A tryptophan, set on a helix beside a histidine and a valine, was the most distinctive residue of the site on the target, a glutaredoxin domain-containing protein from Xanthomonadales. Nearby loops added a glutamate and a glycine-rich stretch. The binder was a nanobody. Every complex was a model, and every binding outcome was a prediction drawn from those models, with nothing measured.

Target: MNRFLLAVFLAGCSWASWPSLAISDAMANEASKPAVEIVMYSTRTCGYCAQARAWFSEHDLKWDERDIEASAQSHQEWVDYGGVGTPLILINGARFSGFVPTRLEAELAKYR

Starting nanobody: EVQLVESGGGLVQAGGSLRLSCVASGITISNNQMAWYRQPPGNERDWVATIFGDRTFYADSVKGRFTVSRDNAKNTLYLQMNSLEPEDTATYYCWDKRSNIWGQGTLVTVSS

In silico complex, binder last:
């Protein structure tokens, strides 16, 4: 009376290999320089604000413009930052009253 | 003690005019940053106009219709309101930034 021994081959699964993902130096390297964040509190009729806009554009700078007459929130922010007039310019949180290009250049140099 | 007392509110038909006064006592308001705010019934307090030295700023909703001014000799802030609309119905408050004091408010009701 036959008794068959079934050898069960457990085939080693080819999915036991770990995909080694080398951490790319490119991923680590692209965040090394701090971004410059510029905020300007302005009005649409402010002459020095118009000069500041032109100056930012000429220097290939991006800025976030907050019109204090168009937004009550922007007005309150301007009050809280000690706004005296317009423009009030923030560069990474550093405050600059009015448009004085030499002061802006000096601050921006810290991030070059 | 510092006090701000608003007056000049009342009932006016749409298209009408009112002048609000804010009399300051216990402080000198010359060159202070001062503002008018309004609170419509059942709504949040909203900014209207600011004066700081000789500079004035207006919310877009009132620009061209409202004028903020100051009489230093009378220690009084004014809001001239022209071309009034039903949406201007609110309690109007004056505020002084230096003291952080608010007036008690004066009610303006604009009927259609």
């Amino acid at each position: 009376m036959n008794r068959f021994l079934l050898a069960v081959f457990l085939a080693g699964c080819s999915w036991a290999s770990w995909p080694s993902l080398a951490i790319s130096d490119a991923m680590a390297n692209e965040a090394s320089k701090p971004a410059v964040e510029i905020v300007m509190y302005s009005t649409r009729t402010c002459g020095y604000c118009a000069q500041a806009r032109a100056w930012f554009s000429e220097h290939d700078l991006k800025w976030d413009e907050r019109d204090i007459e168009a937004s009550a929130q922007s007005h309150q922010e301007w009050v809280d930052y000690g706004g005296v007039g317009t423009p009030l310019i923030l560069i990474n949180g550093a405050r600059f009253s009015g448009f004085v290009p030499t002061r802006l250049e000096a601050e921006l140099a810290k991030y070059r | 003690e510092v006090q701000l007392v608003e007056s000049g509110g009342g009932l006016v038909q749409a298209g009408g005019s009112l002048r609000l006064s804010c009399v300051a006592s216990g402080i000198t308001i010359s060159n202070n940053q001062m503002a008018w705010y309004r609170q419509p019934p059942g709504n949040e307090r909203d900014w209207v106009a600011t004066i700081f030295g000789d500079r004035t700023f207006y919310a877009d909703s009132v620009k061209g219709r409202f004028t903020v001014s100051r009489d230093n000799a009378k220690n009084t802030l004014y809001l001239q309101m022209n071309s009034l609309e039903p949406e201007d119905t609110a309690t109007y408050y004056c505020w002084d930034k230096r003291s952080n004091i608010w007036g008690q408010g004066t009610l303006v009701t604009v009927s259609s």

Numbering ran sequentially along each chain rather than by an antibody scheme. All mutations were in the binder, and each mutant was made from the baseline, the best design up to that point.

## Mutant 1: A59N

A59N was worth a look, because it was predicted to impair binding severely. Binder Ala59, in CDR2, had only grazed target Glu69, and with asparagine there the nanobody could not be placed reliably. So faint a contact did not explain the loss. The starting design remained the baseline.

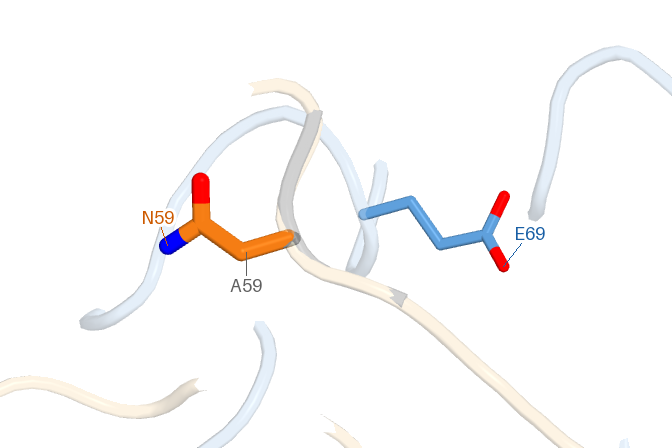
A59N overlaid on the baseline pose near target Glu69, with the old side chain gray, the new one orange and target residues blue. Here and below, any dashes link polar atoms that lie close in one sampled model; some don't hold up in repeat predictions, and the text doesn't count them.

## Mutant 2: F57I/Y58A/W95V

As a variant of the baseline, F57I/Y58A/W95V was a far weaker predicted binder, with no dependable pose. In CDR2, Phe57 had rested against target Thr43, Ile68 and Trp78, and the Tyr58 backbone had hydrogen-bonded to target Glu69. In CDR3, Trp95 had covered target Val79. Shrinking these aromatics probably sacrificed packing, though their effects could not be separated.

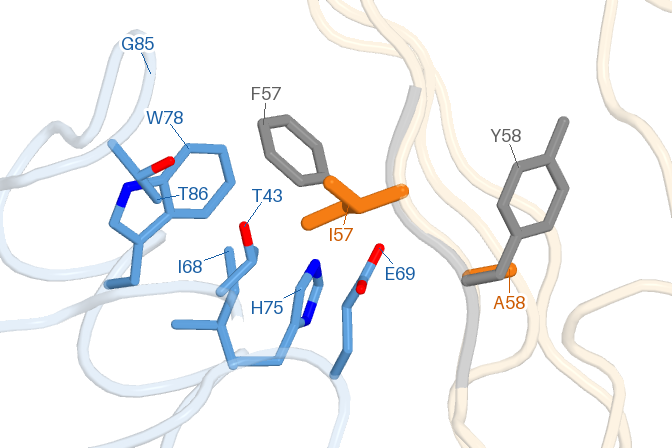
F57I/Y58A overlaid on the baseline pose near target Thr43, Ile68, Glu69 and Trp78.

## Mutant 3: F52L/R55K/K97S

F52L/R55K/K97S appeared highly detrimental to predicted binding. In CDR2, Phe52 had lain against target Val84 and Arg55 against target Gly85. In CDR3, Lys97 had leaned on target Val79 and hydrogen-bonded to its backbone. Each replacement was smaller, and the lost reach may have mattered, but the model gave no trustworthy contacts to check.

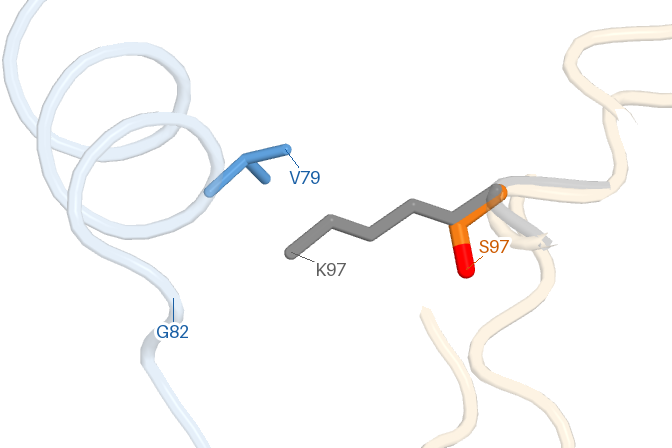
K97S overlaid on the baseline pose near target Val79 and Gly82.

## Mutant 4: K97A

When K97A was introduced alone, the prediction was much looser binding and an unresolved pose. Alanine lacked both the long stem that had touched target Val79 and the amino group that had bonded to its backbone. Either could have been the important loss.

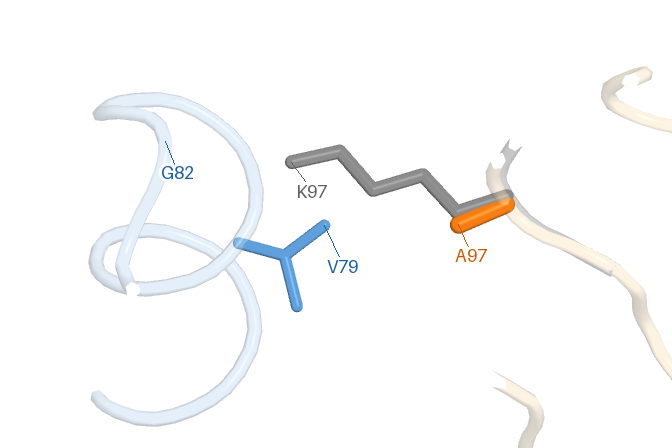
K97A overlaid on the baseline pose near target Val79 and Gly82.

## Mutant 5: F57Q/Y58L/K97M

The F57Q/Y58L/K97M variant was built from the baseline and was predicted to be much the weaker binder. No convincing complex emerged. Glutamine put a polar amide where binder Phe57 had met target Ile68 and Trp78, while leucine could in principle have kept the backbone bond at position 58. Methionine offered roughly lysine's length without its hydrogen-bond donor. No single mutation could be blamed.

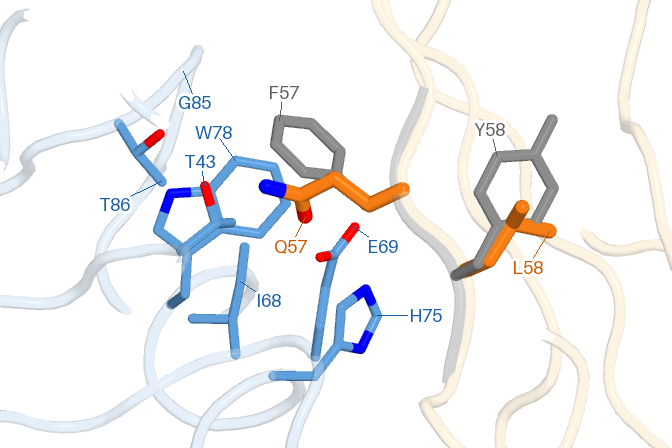
F57Q/Y58L overlaid on the baseline pose near target Thr43, Ile68, Glu69 and Trp78.

## Mutant 6: K97I

K97I was flagged as probably far looser than the baseline, and its placement was uncertain. Isoleucine might have suited the hydrophobic side chain of target Val79, but it could not replace the bond from binder Lys97 to the backbone. Together with K97A, this suggested that the position needed reach, a donor or both.

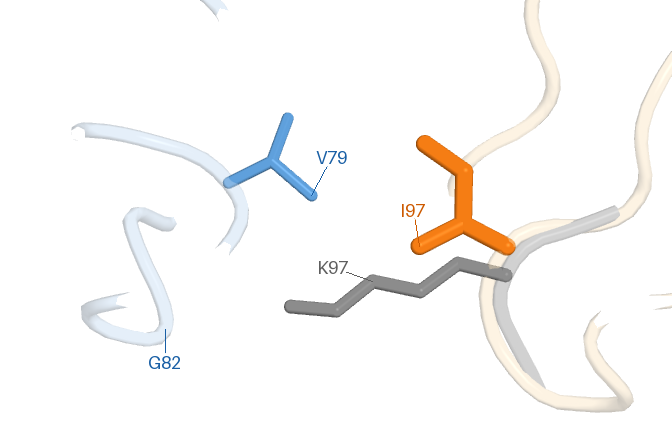
K97I overlaid on the baseline pose near target Val79 and Gly82.

## Mutant 7: F52Y/R55H/A59K

F52Y/R55H/A59K merited a look, as it sharply impaired predicted binding. Tyrosine added a hydroxyl to the ring that had met target Val84, and histidine shortened the side chain beside target Gly85. Lysine brought a positive charge near target Glu69, seemingly a good match. Without a credible pose, the cause within this CDR2 set stayed unknown.

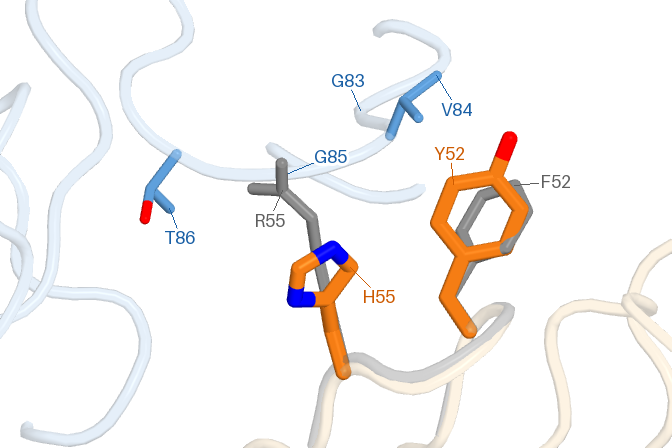
F52Y/R55H overlaid on the baseline pose near target Gly83, Val84, Gly85 and Thr86.

## Mutant 8: Q33N

Relative to the baseline, Q33N was a much weaker binder in the prediction and had no settled pose. Binder Gln33, in CDR1, had just brushed target Trp78, Val79 and Gly83. Asparagine kept the amide on a shorter stem, so it presumably filled less of this largely nonpolar spot while remaining polar. The starting design was still the baseline.

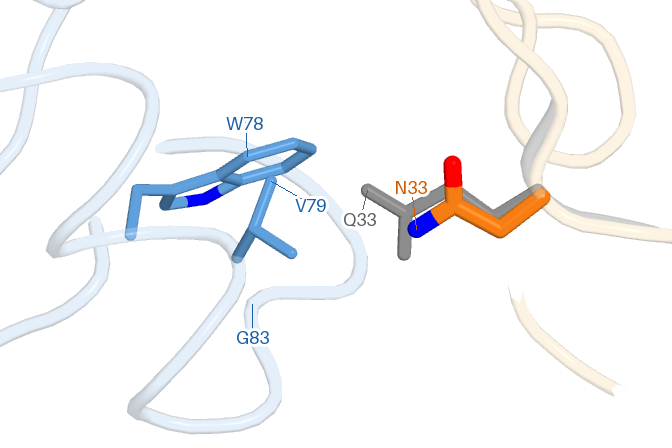
Q33N overlaid on the baseline pose near target Trp78, Val79 and Gly83.

## Mutant 9: Q33L

Q33L appeared highly beneficial to predicted binding. Where binder Gln33 had made only glancing contact, Leu33 sat firmly against target Trp78. A hydrocarbon side chain probably suited the indole ring better than an amide, which is costly to strip of water. Elsewhere, binder Asp60 no longer lay close to the like charge of target Glu69. This mutant became the baseline.

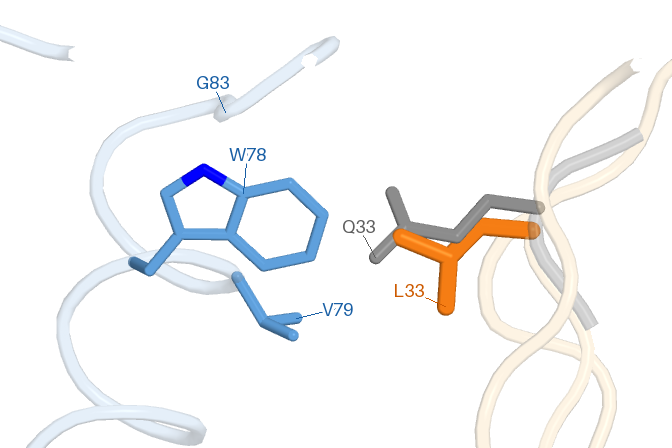
Q33L with target Trp78, Val79 and Gly83.

## Mutant 10: T56I/A59N/K97R

With T56I/A59N/K97R introduced, the model predicted tighter binding. Binder Arg97 kept lysine's contacts with target Val79, added a hydrogen bond to the Gly83 backbone and lay against Gly82. In CDR2, Ile56 skimmed target Glu69 as threonine had, and Asn59 lightly touched target Glu69 and Ala72.

Binder Phe57 also gained contact with target Thr86. In the framework, Asp60 now pressed against target Glu69, bringing their like charges close again, while Lys63 lost its packing there.

Arginine's broad guanidinium suits exposed backbone carbonyls and offered a plausible explanation, but no mutant isolated it. A59N, so damaging alone in the starting design, was tolerated in this setting. All three mutations joined Q33L in the baseline.

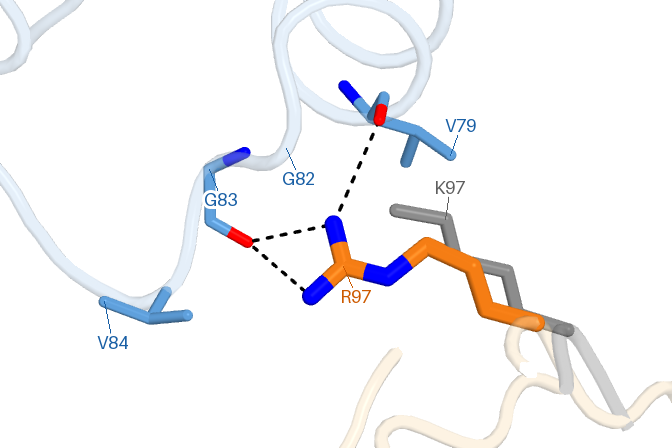
K97R with target Val79, Gly82, Gly83 and Val84.

## Mutant 11: L33Y/F57V/N59R

L33Y/F57V/N59R was made from that baseline and came out as by far the weaker predicted binder, without a reliable pose. Tyrosine may have crowded target Trp78, and valine probably could not span the surface that binder Phe57 had covered, from target Ile68 to Thr86. Arginine added bulk and charge near target Glu69. Their separate costs were unknown.

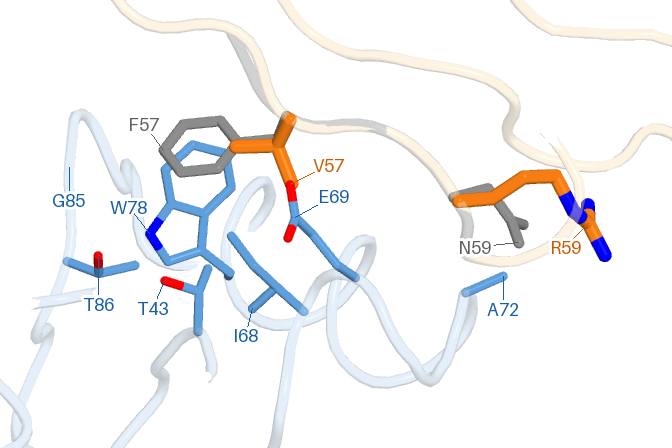
F57V/N59R overlaid on the baseline pose near target Ile68, Glu69, Ala72, Trp78 and Thr86.

## Mutant 12: T50N/F52I/R97A

T50N/F52I/R97A was flagged as likely to bind far more loosely than the baseline, and its pose was in doubt. The mutations altered binder Thr50, the CDR2 hydrogen-bond partner of target His75, and removed the ring beside target Val84. They also stripped away the arginine that had bonded to the target backbone. Alanine at 97 had already fared badly alone, although the other changes may have contributed.

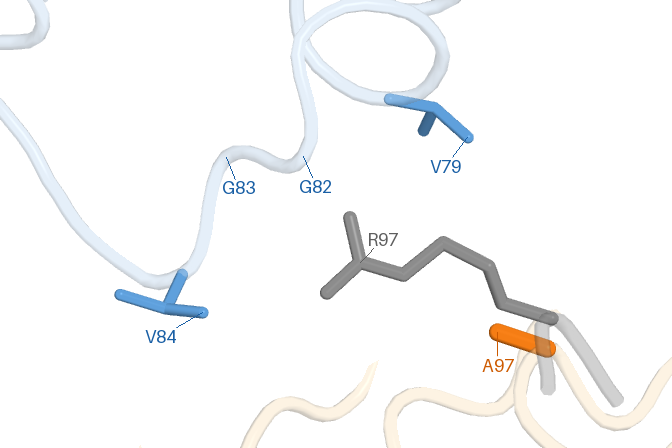
R97A overlaid on the baseline pose near target Val79, Gly82, Gly83 and Val84.

## Mutant 13: R55M/N59A/R97L

R55M/N59A/R97L deserved a look, because it greatly impaired modelled binding. Methionine removed the charge beside target Gly85, and position 59 returned to alanine. Leucine could not donate the hydrogen bonds that binder Arg97 had made to target Val79 and Gly83. The failure to find a dependable pose echoed K97I, though leucine was not tested alone.

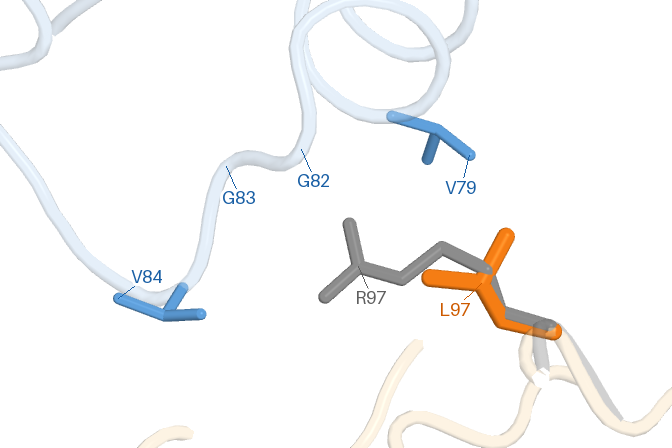
R97L overlaid on the baseline pose near target Val79, Gly82, Gly83 and Val84.

## Mutant 14: L33R

As a variant of the baseline, L33R was expected to be a far weaker binder, and it could not be positioned with any certainty. Arginine can stack on tryptophan, but here its length and charge apparently suited the space beside target Trp78 much less well than compact, nonpolar leucine.

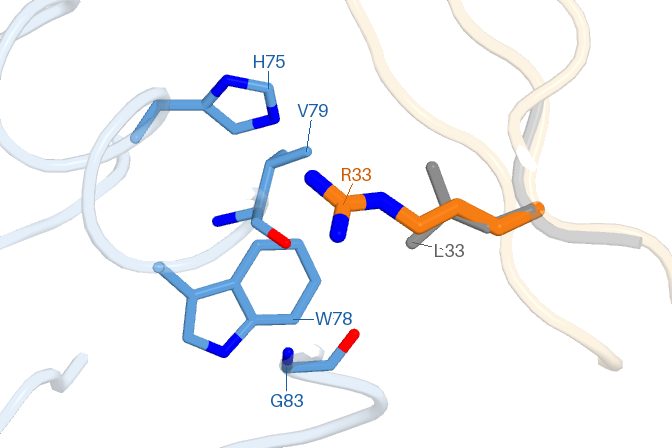
L33R overlaid on the baseline pose near target His75, Trp78, Val79 and Gly83.

## Mutant 15: L33K/R55N/R97P

L33K/R55N/R97P appeared very detrimental to predicted binding and gave no credible complex. Lysine placed a charge beside target Trp78, and asparagine shortened the reach toward target Gly85. Proline removed the donors at binder position 97 and may have bent CDR3. Any of these could have been responsible.

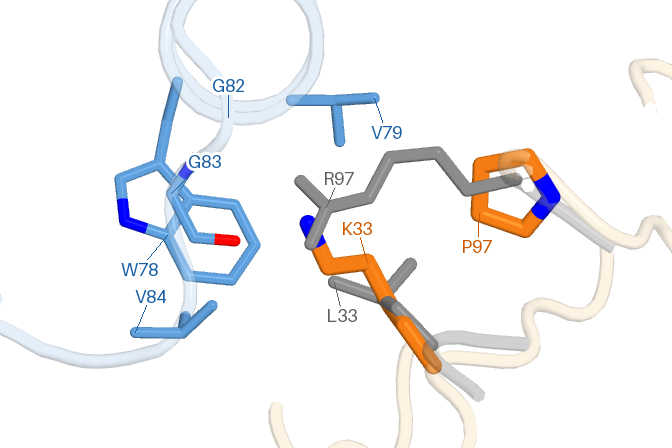
L33K/R97P overlaid on the baseline pose near target Trp78, Val79, Gly82 and Gly83.

## Mutant 16: R97W

When R97W was introduced, much looser binding was predicted, with no well-defined pose. Tryptophan has a donor, but its rigid, uncharged ring probably could not follow binder Arg97 to the backbone of target Val79 and Gly83. Bulk was apparently no substitute for a flexible, basic side chain.

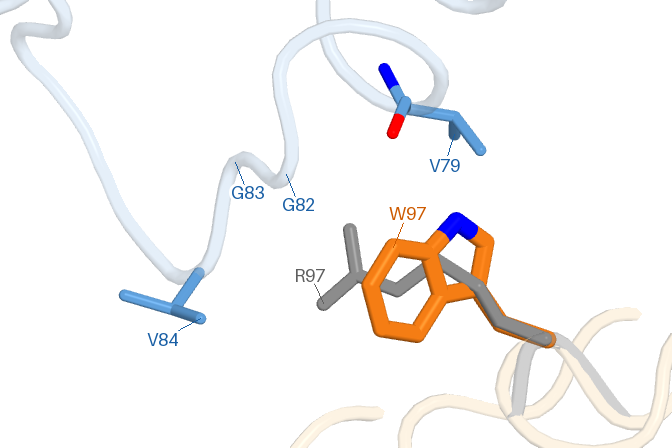
R97W overlaid on the baseline pose near target Val79, Gly82, Gly83 and Val84.

## The overall best design

Mutant 10 was the best, carrying Q33L/T56I/A59N/K97R relative to the start. It was predicted to bind far better than the starting nanobody, and its interface was modelled with confidence.

Final nanobody: EVQLVESGGGLVQAGGSLRLSCVASGITISNNLMAWYRQPPGNERDWVATIFGDRIFYNDSVKGRFTVSRDNAKNTLYLQMNSLEPEDTATYYCWDRRSNIWGQGTLVTVSS

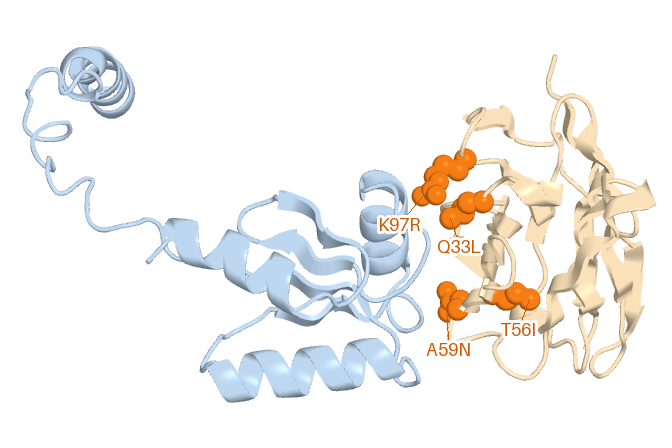
The whole final complex, with the target pale blue, the binder pale orange and side chains that differ from the start as orange spheres.

## What the target wanted

The predictions favored a medium-sized aliphatic side chain at binder position 33, with leucine against target Trp78. At 97 they favored a long, basic donor to the target backbone, lysine reaching Val79 and arginine also reaching Gly83. They argued against asparagine or arginine at 33, and against alanine, isoleucine or tryptophan at 97.

Binder Phe57 met target Ile68 and Trp78, Phe52 met Val84, Trp95 met Val79, and Arg55 met Gly85. Every mutant that replaced any of these did poorly, always with other changes present, so the predictions supported keeping them without showing each to be essential. Binder positions 56 and 59 were peripheral, and the effect of Asn59 depended on context.

Polar contacts completed the modelled interface, though their importance was never tested singly. Binder Trp47 and Thr50 hydrogen-bonded to target His75, and the backbones of binder Tyr58 and Asp60 bonded to target Glu69. Binder Asp60 formed a salt bridge with target Arg44, as binder Lys63 did with target Glu69, although each also lay near a like charge.